Designing a minibinder against a Microbacterium BetI-type repressor

The target is a BetI-type transcriptional repressor C-terminal domain-containing protein from Microbacterium.

Target sequence: MTTAADDVLQLGIVERNLDRRELVRMFSIVSAEATDPGHEAHDWLRQRYARVIADYAGAIAADRAAGRIDPPVGDDTALAALVITGWEGVQIRWLADDSDPVAAMSLLLSSALRPRAA

Starting binder: MSKEQYEILKKQYKELKEELKELEKAFEKASDDEKLSFITEFNIFFYLFDYLNFAEFILKKYQ

Backbone model:
């Protein structure tokens, strides 16, 4: 029923995070610090990206196979990485200027995945 | 990190962990027919687990 292209999954993540502002903020700060290979969380960050991108790429592949999306990008892993990265950017902007992260995430998903009514 | 920020992070970590426990309890009690409707919720928590693991790391660091 609910799929990667369906707003419920990714909007649900963003909606739940509205109540966890400090958790999201600290996650964003430490993730940025952990880009340094010498940081104690560096391997955690690498493994996290590998895991969430692989999982979301699988969800994209399922939606594509079922005809629920028609993305212009054919590489499901690259598309998943774009969406995961965009999701994190949407949340950072919300933290910075109190923008509407649900609306921004909805625009990202519609643009990147091109969900089809068909 | 300030003392106030630490306490807020600790509270948010506990709330997220309790939300997962409640989801697992509801899934255990659900009929076989109802269990399929939990797929979306567990998928959401798959992505939120990174926040739990991260919060645990930070809370240990600043104990």
């Amino acid at each position: 029923m609910t799929t990667a292209a369906d707003d419920v999954l990714q909007l649900g993540i963003v909606e739940r995070n509205l109540d966890r502002r400090e958790l999201v903020r600290m996650f964003s700060i430490v993730s940025a610090e952990a880009t340094d290979p010498g940081h104690e969380a560096h391997d955690w960050l690498r493994q996290r990206y590998a895991r969430v991108i692989a999982d979301y790429a699988g969800a994209i592949a399922a939606d594509r196979a079922a005809g629920r999306i028609d993305p212009p990008v054919g590489d499901d892993t690259a598309l998943a990485a774009l969406v995961i990265t965009g999701w994190e950017g949407v949340q950072i902007r919300w933290l910075a200027d109190d923008s509407d992260p649900v609306a921004a995430m909805s625009l990202l998903l519609s643009s990147a995945l091109r969900p089809r009514a068909a | 990190m300030s003392k106030e920020q630490y306490e807020i992070l600790k509270k948010q970590y506990k709330e997220l962990k309790e939300e997962l426990k409640e989801l697992e309890k509801a899934f255990e009690k659900a009929s076989d027919d109802e269990k399929l409707s939990f797929i979306t919720e567990f998928n959401i928590f798959f992505y939120l687990f990174d926040y739990l693991n991260f919060a645990e790391f930070i809370l240990k660091k600043y104990q």

Every structure and outcome here is a computed prediction, with no binding measured in the laboratory.

1. Is predicted binding worse or better with E19K/F46L in the starting binder? Prediction: worse. In the starting design, Glu19 forms salt bridges with target Arg16 and Arg20, while Phe46 rests against target Arg51 and Asp55. Lysine may repel those first two arginines, and leucine offers less surface, but the variant cannot be placed reliably. The starting design remains the current lead.

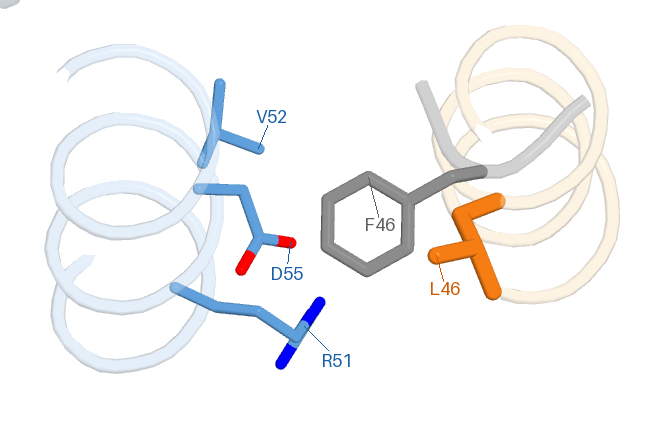
F46L near target Arg51, Val52 and Asp55, with the old side chain gray, the new one orange and target residues blue. Throughout, dashed lines are the polar contacts of just the one model drawn; the text counts only contacts that most of the models share.

2. Quick check on L9D/Q12M/L16Q: gain, loss or wash? Prediction: a large loss. In the current lead's first helix, Leu9 meets target Leu23, Leu16 meets target Arg20, and Gln12 hydrogen-bonds to the target backbone at Glu22 and Leu23. The new pose is uncertain, but putting a charge beside leucine and removing Gln12's amide are both plausible costs.

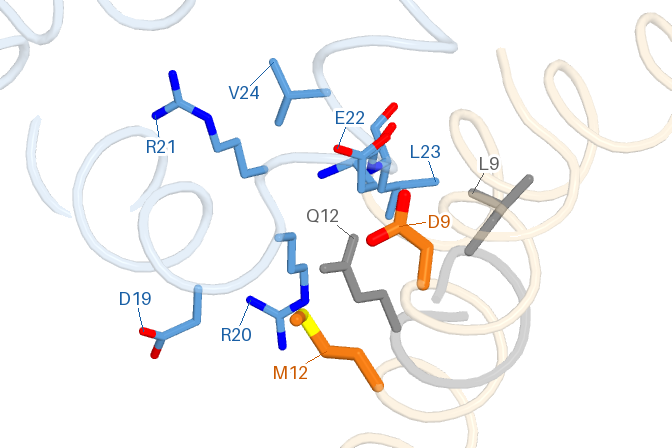
Q12M and L9D laid onto the earlier pose, near target Arg20, Glu22 and Leu23.

3. What verdict would you give L16V/E19D? Prediction: unfavorable; binding goes down. Both edits shorten binder side chains that reach target Arg20. Aspartate keeps the negative charge, so reach may matter, as may valine's poorer fit in a helix. With no dependable pose, neither explanation can be checked.

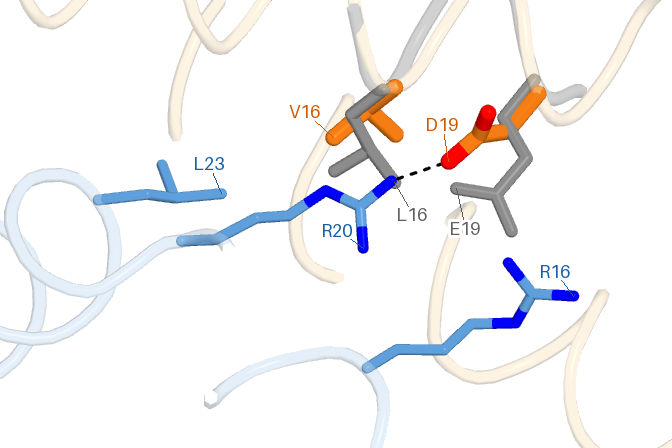
E19D and L16V near target Arg16, Arg20 and Leu23.

4. Suppose M1W/L16R/Y51P were introduced. What would happen to binding? Prediction: it would probably weaken. Binder Met1 only grazes the target, but Tyr51 lies against target Leu23, Val24, Phe27 and Trp87 and hydrogen-bonds to Gln91. Proline removes that ring and may distort the second helix, while the binder's new arginine could repel target Arg20. The variant's placement is again unclear.

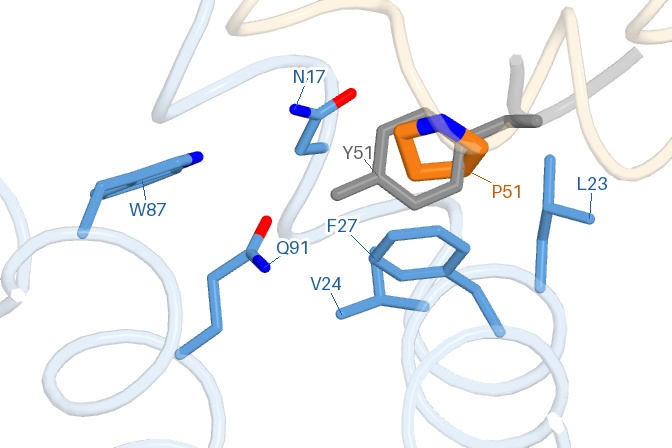
Y51P near target Leu23, Phe27, Trp87 and Gln91.

5. Would you keep F38P/N43Q or drop it? Prediction: keep it; binding improves. Binder Phe38 has no stable contact, whereas Pro38 meets target Ala59, Ala62 and Asp63. Position 43 trades target Leu9 for hydrogen bonds to target Gln10 and Tyr56. The binder shifts, bringing its Ile39 against target Tyr56 and Ala59 and breaking its Glu41 salt bridge to target Arg16. Proline may suit the start of the helix, though neither edit is tested alone. This becomes the current lead.

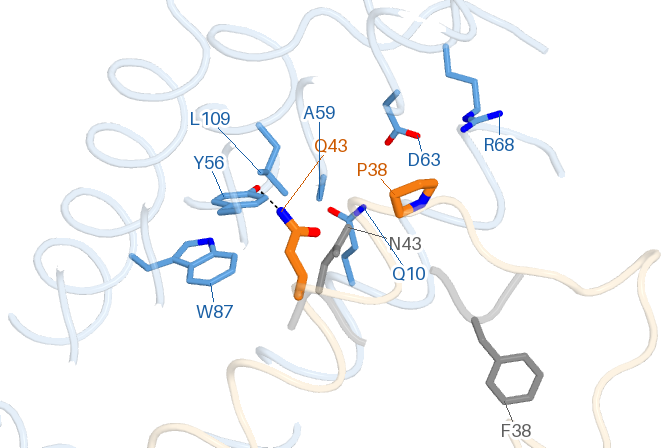
N43Q and F38P, with the old binder laid onto the new pose, near target Gln10, Tyr56, Ala59 and Asp63.

6. Statement: E34R/I44E/F57A would impair recognition of the target. True? Prediction: true, recognition is impaired. Binder position 34 stays out of contact. Position 44 exchanges nonpolar contact with target Leu9 and Ile13 for a salt bridge to Arg16 and a hydrogen bond to the Gly12 backbone. Ala57 loses phenylalanine's contact with target Ala41 and Trp44. The new polar bonds apparently cannot repay the lost packing.

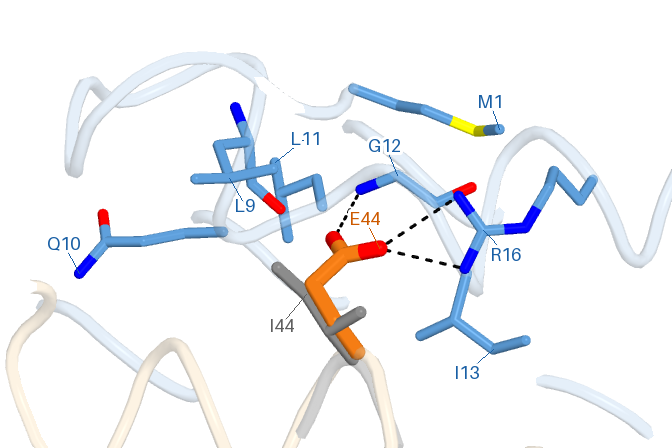
I44E near target Leu9, Gly12, Ile13 and Arg16.

7. Is binding worse or better with L9Y/F42Y/F54H? Prediction: much worse. Binder Tyr9 adds contact with target Glu22. Tyr42 hydrogen-bonds to the target's Val52 backbone but loses Ile84, and His54 loses target Leu23 while keeping Met26, Phe27, Val30 and Trp44. Burying polar groups in greasy sites may be costly, though these modest contact changes hardly explain so large a drop.

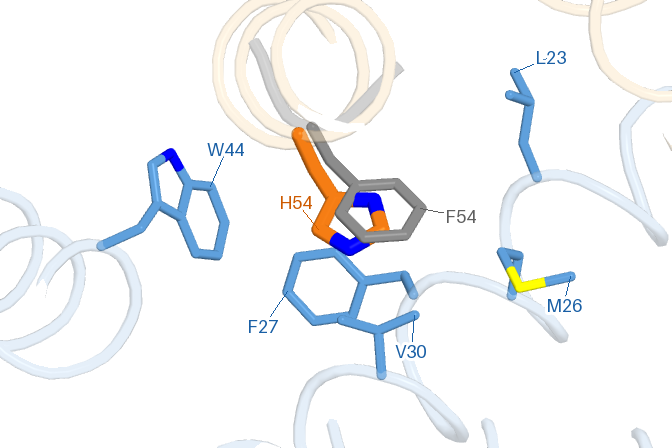
F54H among target Leu23, Met26, Phe27, Val30 and Trp44.

8. Quick check on I8M: gain, loss or wash? Prediction: a gain. Both side chains touch target Glu22, while elsewhere binder Gln5 gains contact with target Met26 and binder Ser37 hydrogen-bonds to target Asp63. Flexible, unbranched methionine may help the binder settle, although its own contacts do not explain the benefit. The edit joins the current lead.

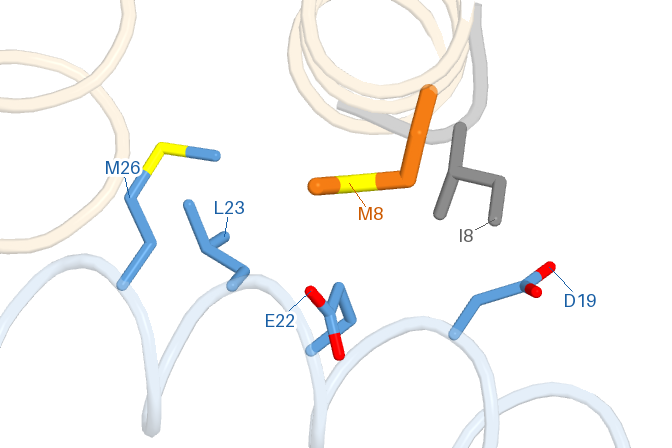
I8M near target Glu22, Leu23 and Met26.

9. What verdict would you give Y47F/F54L/F57D? Prediction: strongly unfavorable; binding falls sharply. In the current lead, Tyr47 touches target Trp87, Phe54 sits in the hydrophobic patch around target Phe27, and Phe57 covers target Ala41 and Trp44. No reliable pose emerges. Shrinking one phenylalanine and replacing the other with a charge probably undermines this end of the interface.

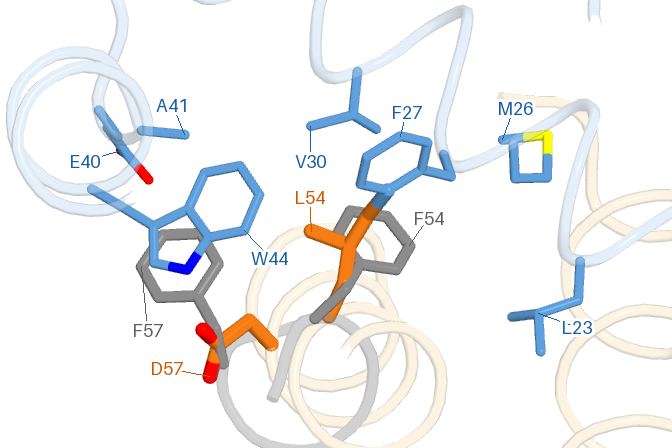
F54L and F57D near target Phe27, Val30, Ala41 and Trp44.

10. Suppose Y47P/L48I/I58M were introduced. What would happen to binding? Prediction: it would likely improve. Binder position 47 switches from target Trp87 to Ile13, and position 48 loses a faint contact with target Arg20. Met58 reaches target Val30, which isoleucine does not, and binder Met8 gains target Met26. Added nonpolar contact may outweigh the usual cost of a mid-helix proline, but the credit cannot be divided. All three edits enter the current lead.

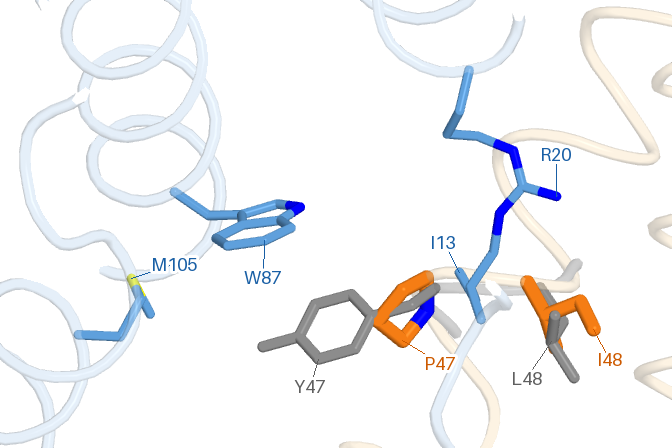
Y47P and L48I near target Ile13, Arg20 and Trp87.

11. Would you keep M8L/F49T or drop it? Prediction: either way; binding barely shifts. Binder Leu8 retains target Glu22 but loses Leu23 and Met26, and position 49 has no lasting contact before or after. Gains elsewhere, including a hydrogen bond from binder Asn53 to target Trp44, may compensate. The current lead stands.

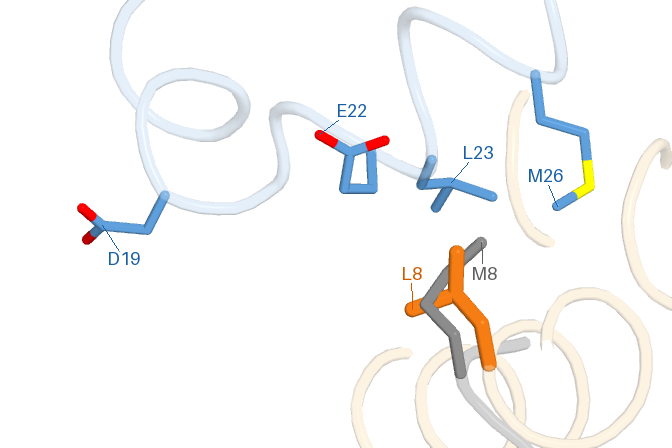
M8L near target Glu22, Leu23 and Met26.

12. Statement: E15W/S37E/Y51Q would impair recognition. True? Prediction: not true; recognition stays about steady. Binder Gln51 keeps target Leu23 but loses Val24, Phe27 and the Gln91 hydrogen bond. Glu37 replaces serine's hydrogen bond to target Asp63 with a like-charge encounter. Trp15, however, spreads across target Glu15, Arg16 and Asp19, perhaps offsetting both. These edits are not carried forward.

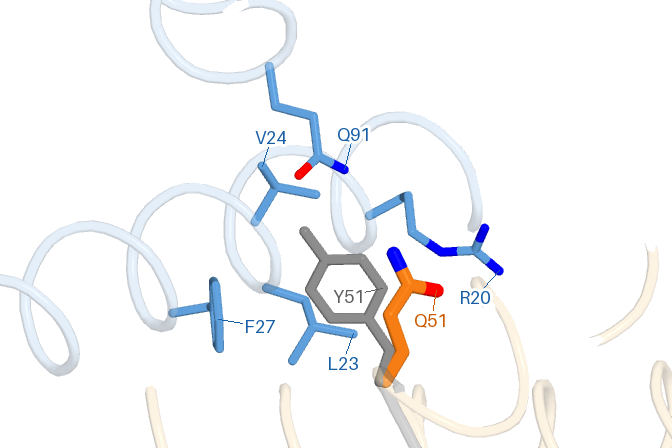
Y51Q near target Leu23, Val24, Phe27 and Gln91.

13. Is binding worse or better with Q12S? Prediction: neither; essentially unchanged. Binder Gln12 hydrogen-bonds to target Arg20 and leans on Leu23, while the shorter serine only brushes Leu23. This single edit suggests that the hydrogen bond contributes little here. The current lead keeps glutamine.

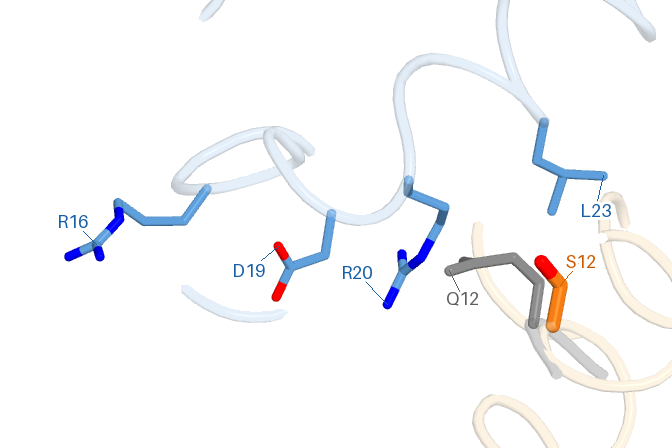
Q12S near target Arg20 and Leu23.

14. Quick check on E15A/A30K/L36D: gain, loss or wash? Prediction: a wash. Binder position 15 skims target Arg20 before and after, and positions 30 and 36 remain in glancing contact with the target's N-terminal end. Such peripheral sites probably tolerate charge changes because water can surround them. The current lead is unchanged.

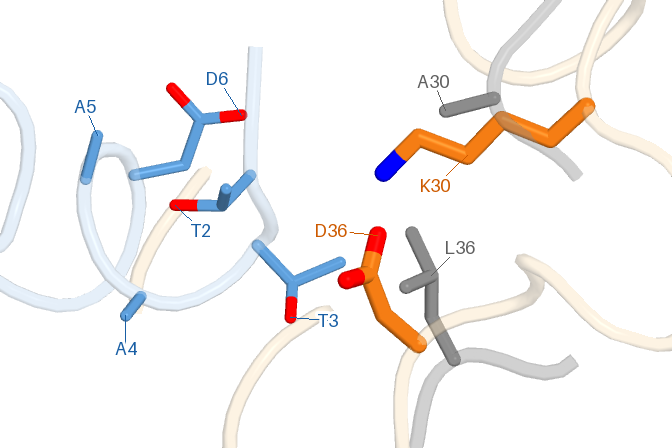
A30K and L36D near target Thr3, Ala4 and Ala5.

15. What verdict would you give E15A/P47K/Y62W? Prediction: neutral; binding is roughly flat. Binder Ala15 stays peripheral. Lys47 leaves target Ile13 for Trp87 and a hydrogen bond to Gln91, but approaches the positive Arg48. Trp62 loses tyrosine's hydrogen bond to target Glu40. Gains and losses seem to cancel, and the current lead stays.

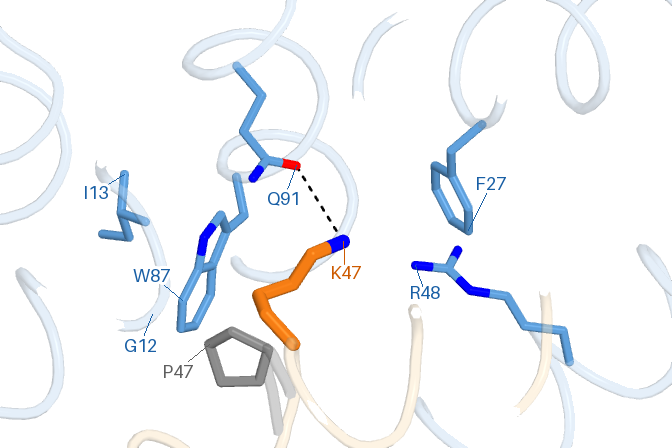
P47K near target Ile13, Arg48, Trp87 and Gln91.

16. Suppose E19Q/F46A/Y51H were introduced. What would happen to binding? Prediction: it would probably weaken. Binder Gln19 reduces the salt bridge with target Arg20 to a hydrogen bond. Ala46 abandons target Val52, Ile84 and Trp87, and His51 keeps target Leu23 and Gln91 but loses Val24 and Phe27. Since trial 12 tolerates a similar loss at position 51, the other edits are likelier causes, though Trp15 may mask a cost there.

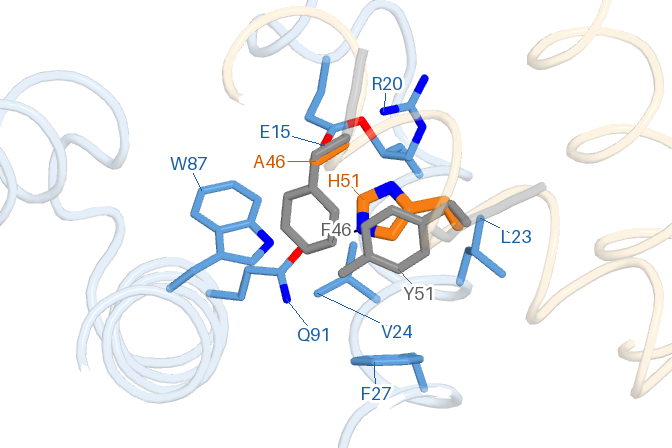
Y51H and F46A near target Phe27, Trp87 and Gln91.

The best design overall comes from trial 10 and carries I8M/F38P/N43Q/Y47P/L48I/I58M. Its interface is confidently modelled, and it is predicted to bind far better than the starting design.

Final binder: MSKEQYEMLKKQYKELKEELKELEKAFEKASDDEKLSPITEFQIFFPIFDYLNFAEFMLKKYQ

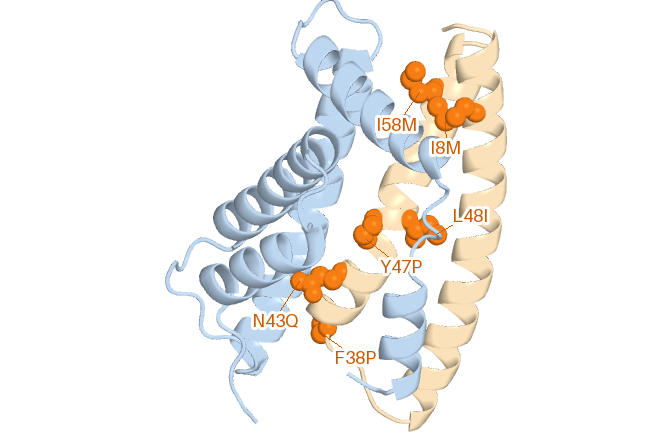
The whole final complex, with the target pale blue, the binder pale orange and side chains that differ from the start as orange spheres.

The predictions favor a largely hydrophobic second helix. Binder Phe42 and Phe46 cover the target's Val52, Tyr56, Ile84 and Trp87 region, while Tyr51, Phe54, Phe57 and Met58 span its Leu23, Phe27, Val30 and Trp44 surface. At the start of that helix, they favor compact Pro38 against target Ala59, nonpolar Ile39 beside target Ile60, and Gln43 hydrogen-bonding to target Tyr56. On the first helix, they favor methionine or leucine at position 8, leucines at 9 and 16, and glutamate at 19 facing target Arg20.

Binder positions 12, 15, 30, 36, 47 and 49 appear more forgiving. The predictions argue against shrinking the interface phenylalanines, making nonpolar contacts polar or charged, and placing positive charge opposite target Arg20, although each warning rests on edits made in combination.